Designing a minibinder for a Dictyostelium DUF6314 domain protein

The target is a DUF6314 domain-containing protein from Dictyostelium, possibly a single domain of it.

Target sequence: MNYYYYTKKKKNEKYLFFRNNPTPSANQILFQSFAGKWSFNRKIVHKSVIDVSQQFTFSTIDKNNNNSNDISIVSGIASFKQLDNDEFSYQYQEEGILKQPDNTTFNISQRYIYRLKDDIISVYFDEKPERLFQTLDFNNSSLAKGHHLCGNDTYDAIYQLISPKEFNLIYSVLGPKKNYKITTTFLKIDDII

Starting design: MRLTVDARDLSPEERERVRRAVEALARGGARASVIRSMLRVLLASPSPALTVSPVGSRLRRRR

Structure prediction before any mutation:
């Protein structure tokens, strides 16, 4: 099994190492770059008038007749922590503070499982047994797409690698009563302290 | 407090998440407007592990 290492140099210089080191794929590079802790900032845009709340009877009298969008902001810390001494599996964990337009604030947390298998990165709901949420398609680029269908609702993700220390995750959530755009920016936290 | 929630277009997993979240917040004394705000966020995410709770309401707000 032969692997390649690339130096930081951007000129025509190439390093070819033929030994037991595997050649990293784009998906392997992305997966390894996730490891550790990240600060995140998220913007949740509710593109349709409170239709989700109108499905909940107690909100049918909502005074949103002349509103179009609501924006919620989340900030916090996320981590990708190796699972079971397996370098190809992470538990994703995030914790943050959500602020709604009406100044209501919430503590928020969630978890996922990320796995690399057969050069495919997949995201699972963190439950027992785990259940597939999305398969990420990088197609040899710094951009990956994911898709999930839940009933009549679709969850479409775009991962954008900006640098080894910064990436964006953009969700488009569409359904009969849902219309959200959720943009999260992740910035790597240095562990030097 | 009496709350009715229309769950007709929700998946079974979403219905359970909504039920648990509403019950926890109602038990903690949350008003309907707070519960509505929480549900908007809860339903924007597909994660069954998502938890949402009011900030500071778990503290000594009334002892």

This 63-residue minibinder lies against the target's strands. Its short strand pairs through the backbone with target N107 and S109, while its second helix covers target L98, F106 and Y180. Between these elements, a loop sets binder P46 against target F125, F133 and Y155. Near the N-terminus, binder D9 and E14 form salt bridges with target K177 and K178.

All structures and outcomes here are predictions from a model, with no experimental test behind them. Each variant is made from, and compared with, the best design so far, called the working design. Mutated positions always belong to the binder.

Variant 1. The mutations are R to P at position 40 and S to A at position 47. R40, in the second helix, makes a salt bridge with target D70 and a backbone hydrogen bond with Y180; S47 rests against target Q110 and Y112. Predicted binding is reduced, and the model cannot place the variant reliably. Proline removes the charge and tends to break helices, a plausible cause, though the lost serine hydroxyl may also matter.

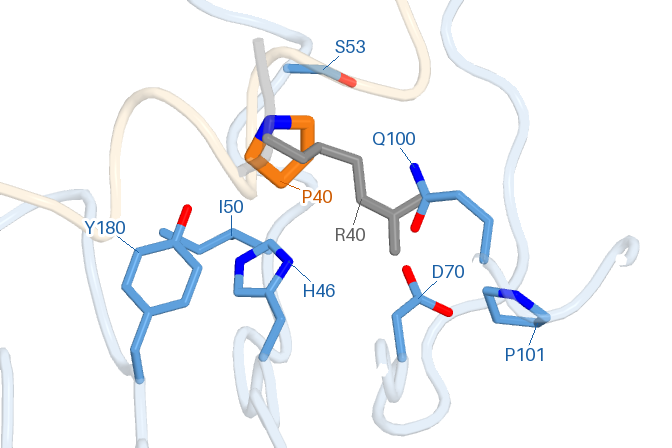
R to P at position 40 near target H46, D70 and Y180, with the old side chain gray, the new one orange and target residues blue. The close-ups each come from a single predicted structure, whose polar contacts are dashed; the description keeps to bonds found in a majority of the models.

Variant 2. D becomes L at position 6, a loop site touching target Q55 and F56, and R becomes I at position 36, a helix site against target F58. The variant underperforms in silico. Neither new side chain keeps a consistent contact, and binder V55 slips off target N107. Hydrophobic groups probably offer little without a surface to bury against.

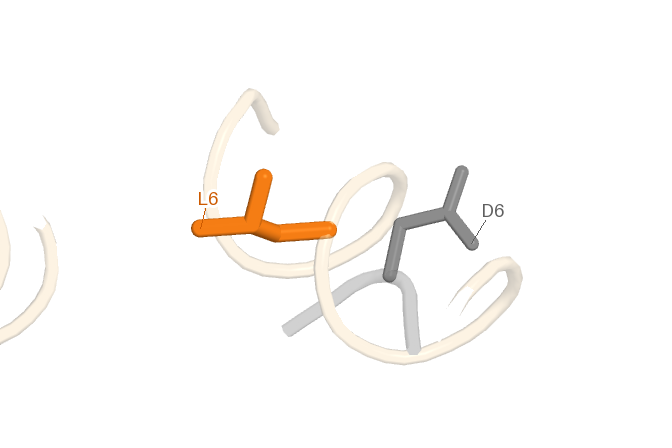
D to L at position 6, with the old binder overlaid on the new pose and no target residue near enough to draw.

Variant 3. This variant changes S to T at position 53 and V to T at position 55. Their backbones hydrogen-bond to target N107 and T105 respectively, and V55 also lies against target T105, F106 and N107. Predicted binding is improved, and this becomes the working design. T55 keeps those contacts and adds hydrogen bonds to the side chain and backbone of target T105. Threonine offers valine's shape with a hydroxyl, and its branching favors strands, so either mutation could contribute.

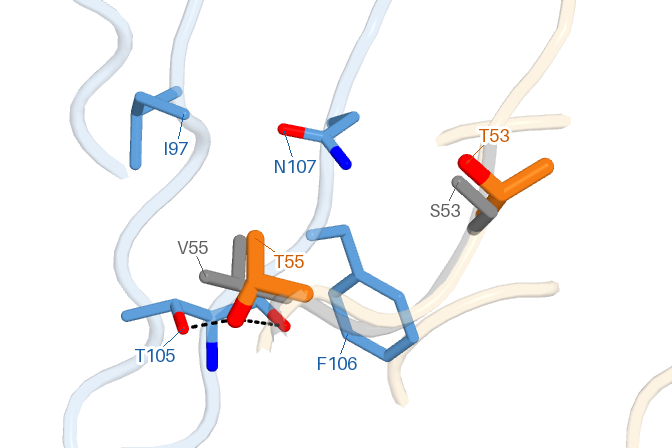
V to T at position 55 and S to T at position 53, beside target T105, F106 and N107.

Variant 4. Here R changes to Y at position 8, near the like-charged target K177, and A to I at position 44, against target Y180. The pair is predicted to be deleterious. Y8 only grazes K177. The new isoleucine reaches target I44, H46, Y180 and I182, but binder R40 loses its backbone bond to Y180, and binder S47 and L50 lose packing. The added bulk may shift the helix and following loop.

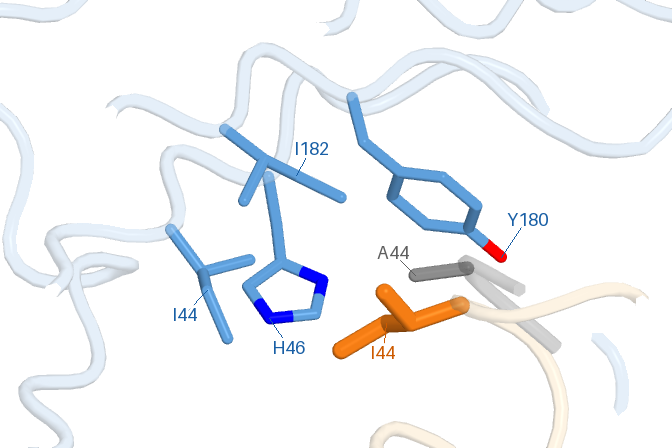
A to I at position 44, among target I44, H46, Y180 and I182.

Variant 5. The mutations are D to R at position 9 and R to K at position 36. In the working design, D9 touches target P176 and forms a salt bridge with K177, while R36 hydrogen-bonds to target T60. The variant is predicted to bind more weakly. K36 finds a salt bridge with target D51, but R9 sets a positive charge beside K177. Trading attraction for repulsion there is the likelier cause.

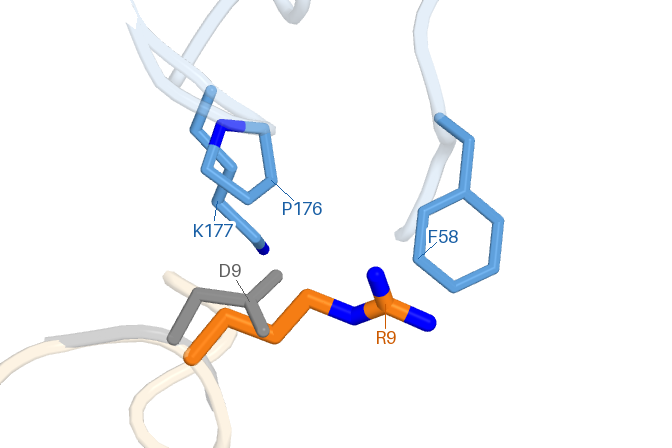
D to R at position 9, near target P176 and K177.

Variant 6. S becomes Q at position 37, a helix site contacting target Q100, and A becomes E at position 49, a loop site against target R111. By the model, this variant is less likely to bind. Q37 hydrogen-bonds to target D102 and T104, and E49 forms a salt bridge with R111. However, E49 also lies against the acidic target D126, and binder S47 and L50 lose their packing on target Q110 and I108. A disturbed loop may outweigh the new bonds.

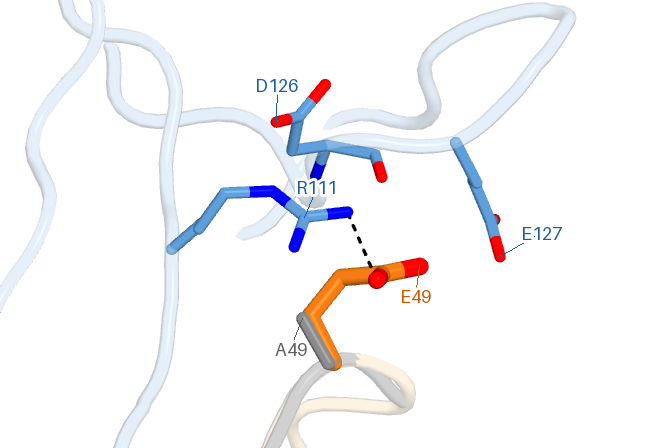
A to E at position 49, near target R111, D126 and E127.

Variant 7. This variant changes A to W at position 49, against target R111, and T to H at position 53, paired with target N107. Predicted binding is greatly reduced, and no dependable binding arrangement emerges. Tryptophan may crowd the loop and histidine may suit the strand less well, but there are no contacts to confirm either idea.

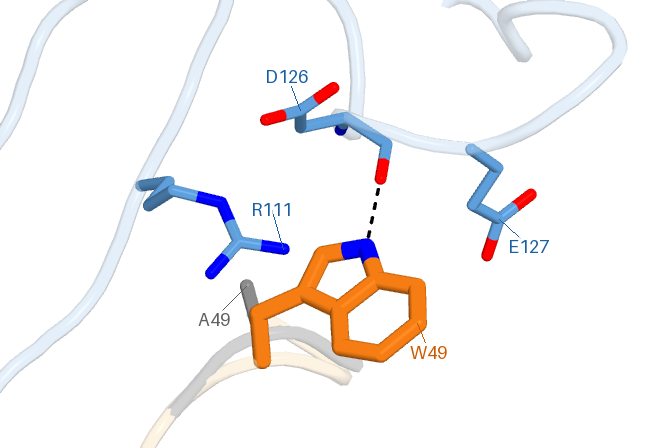
A to W at position 49, near target R111, D126 and E127.

Variant 8. E changes to K at position 13 and P to S at position 46. E13, in the first helix, forms a salt bridge with target R131 while lying near E127; P46 nestles among target F125, F133 and Y155. The variant is far less likely to bind, by the model, which settles on no clear placement. Reversing the charge and replacing a rigid, nonpolar ring could each be costly.

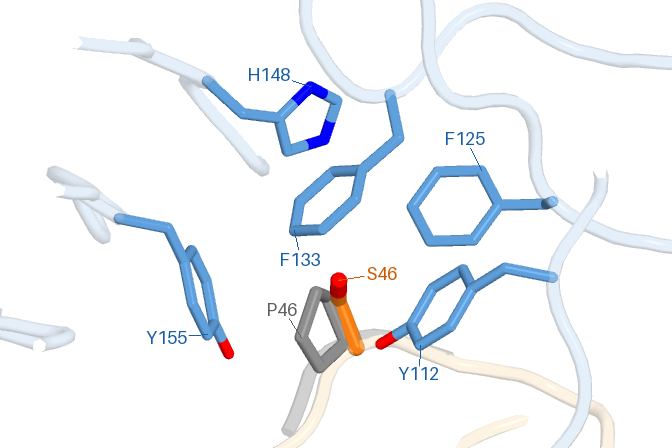
P to S at position 46, among target Y112, F125, F133 and Y155.

Variant 9. The mutations are L to F at position 25, which just brushes target F106 from the first helix, and T to R at position 51, whose backbone pairs with target S109. The variant outperforms in silico and becomes the working design. F25 now sits against F106, as does binder S37, and binder S47 and L50 gain hydrogen bonds to target Q110 while giving up some packing. R51 simply keeps the pairing. Aromatic packing is an appealing explanation, though the two effects cannot be separated.

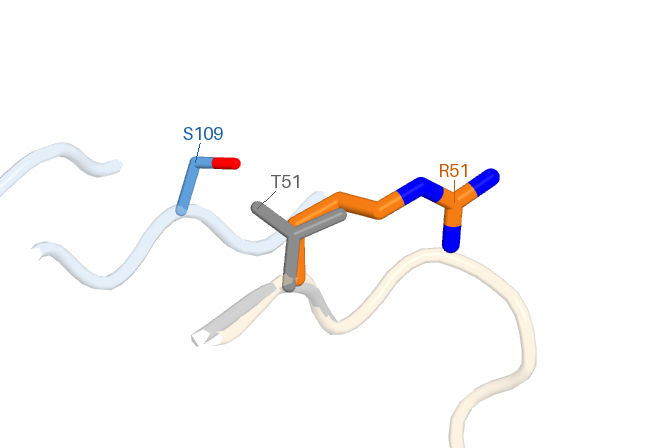
T to R at position 51, beside target S109.

Variant 10. A becomes N at position 49, against target R111, and V becomes T at position 52, against target F106. Predicted binding is reduced. N49 adds a hydrogen bond to the backbone of target D126 and T52 still touches F106, but binder V34 and S37 leave that ring and binder S47 loses its bond to target Q110. A hydroxyl may suit this greasy patch poorly, and the larger residue at 49 may unsettle the loop.

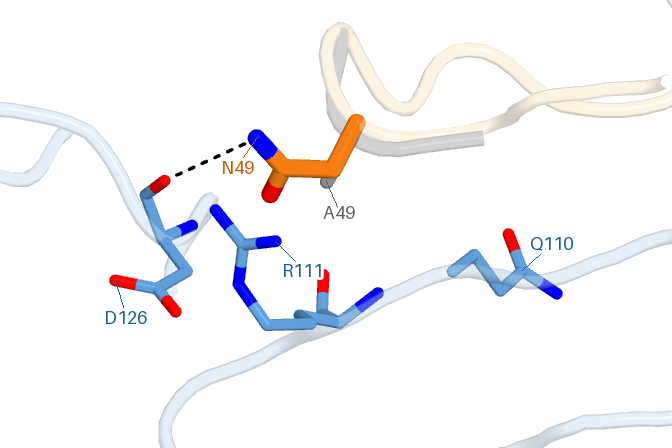
A to N at position 49, near target Q110, R111 and D126.

Variant 11. Here D changes to E at position 6, which now forms a salt bridge with target K177, and R to L at position 51, paired with target S109. The variant is predicted to bind more weakly. L51 preserves the pairing, but E6 hardly reaches K177, and binder D9 and S37 lose contact with target P176 and F106 respectively. The lost salt bridge may be responsible, suggesting that side-chain length matters as well as charge.

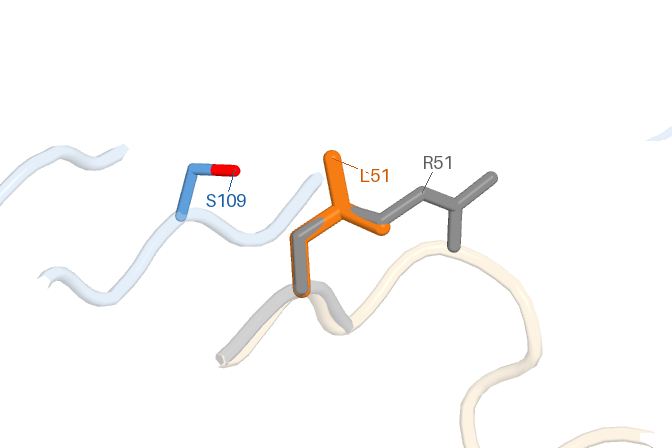
R to L at position 51, beside target S109.

Variant 12. This variant changes A to L at position 49, against target R111, and T to S at position 53, paired with target N107. It is predicted to be strongly deleterious. S53 keeps the pairing and L49 reaches target D126, but binder S47 and L50 both lose their hydrogen bonds to target Q110. Bulk at 49 probably displaces the loop, though serine's weaker strand preference may add to the cost.

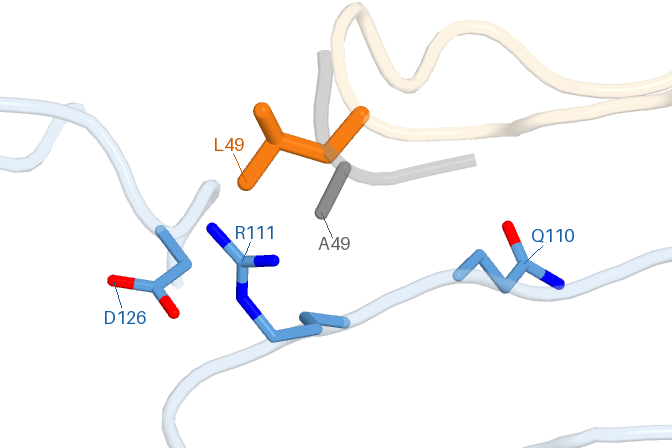
A to L at position 49, near target Q110, R111 and D126.

Variant 13. M becomes A at position 38, against target F106, and L becomes F at position 50, which touches target Q110 and bonds to it through the backbone. The variant is predicted to bind more tightly and becomes the working design. A38 still reaches F106, and F50 adds packing on target I108, although binder S45 loses a hydrogen bond to target Y112. The larger ring may fill space over the strand while alanine makes room nearby.

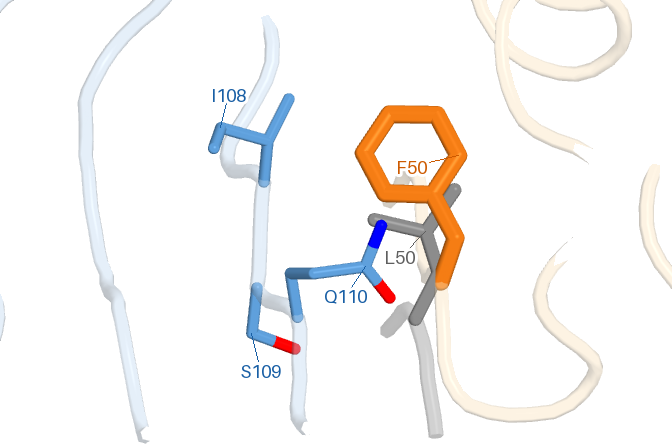
L to F at position 50, over target I108, S109 and Q110.

Variant 14. The mutations are V to I at position 41, against target L98, and R to T at position 58, a tail site with no lasting contact. Predicted binding is essentially unchanged, so neither is kept. I41 stays on L98, T58 touches target F106, and binder S57 hydrogen-bonds to target T105. Contacts from a flexible tail may be worth little.

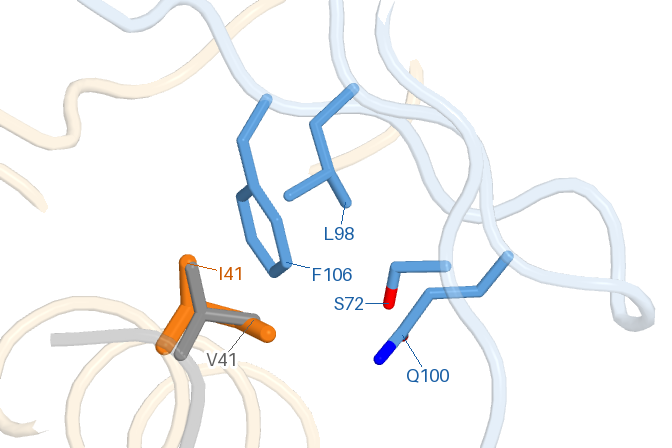
V to I at position 41, near target L98, Q100 and F106.

Variant 15. R changes to S at position 8, near the like-charged target K177, and R to T again at the unengaged position 58. The pair is predicted to be neutral, and the working design stands. S8 hydrogen-bonds to K177 and T58 now touches target T105. Removing the apparent repulsion brings no clear gain, perhaps because these charges are exposed to water.

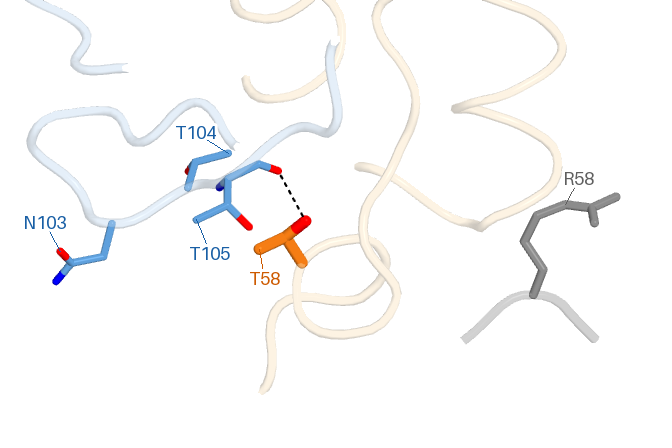
R to T at position 58, near target N103, T104 and T105, with the old binder overlaid on the new pose.

Variant 16. A becomes V at position 7, which has no regular target partner, and A becomes L at position 44, against target Y180. By the model, binding is about as likely as before, and neither mutation is carried forward. V7 remains unengaged. L44 extends to target I44 and I182, but binder R40 loses its backbone bond to Y180, as it does in variant 4. Extra packing here seems to come at the price of that bond.

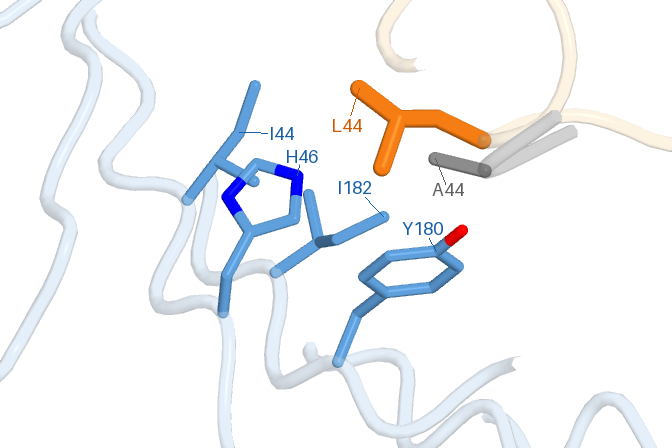
A to L at position 44, among target I44, H46, Y180 and I182.

Variant 17. This variant changes A to L at position 32, a helix site with no persistent contact, and A to K at position 38, against target F106. It underperforms by a wide margin in silico. L32 touches target V52 and K38 still meets F106, but binder F25 is no longer on that ring. A long, charged side chain probably disrupts this hydrophobic cluster, though L32 may share the blame.

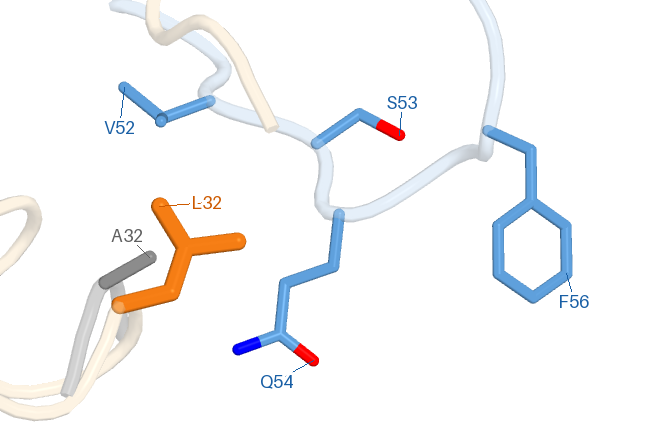
A to L at position 32, near target V52, S53, Q54 and F56.

The best design overall is variant 13, which carries F25, A38, F50, R51, T53 and T55. It has a confidently modelled interface and is predicted to bind far more tightly than the start.

Final design: MRLTVDARDLSPEERERVRRAVEAFARGGARASVIRSALRVLLASPSPAFRVTPTGSRLRRRR

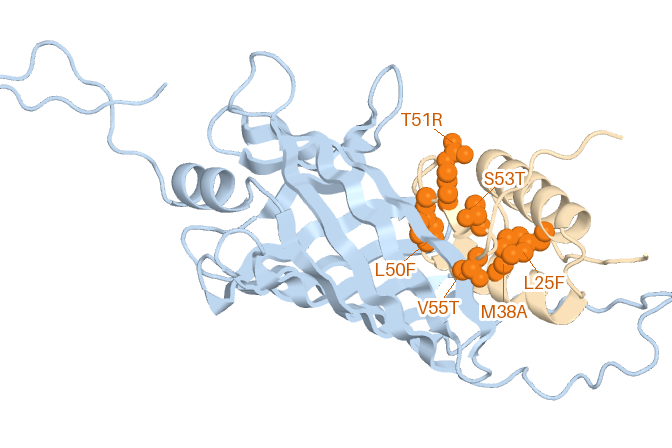
The final complex, with the target pale blue, the binder pale orange and side chains that differ from the start as orange spheres.

The predictions favor a binder that pairs a strand with target N107 and S109 and gathers nonpolar side chains around target F106. Binder F25, V34, A38 and V52 form that cluster, with F50 over target I108 and V41 on target L98. Threonine suits positions 53 and 55, the latter hydrogen-bonding to target T105. The connecting loop appears to need P46 in the target's aromatic pocket, hydrogen bonds to target Q110 and a small residue at 49. Around the edge, the model favors retaining the salt bridges from binder R40 to target D70, binder E13 to target R131, and a binder aspartate to target K177.

The predictions argue against larger residues at 49, polar or charged groups at 38 and 52, proline at 40 and charge reversals at 9 and 13. Added bulk at 44 and new tail contacts bring no predicted gain. Because every variant pairs mutations, these preferences for single positions remain inferences.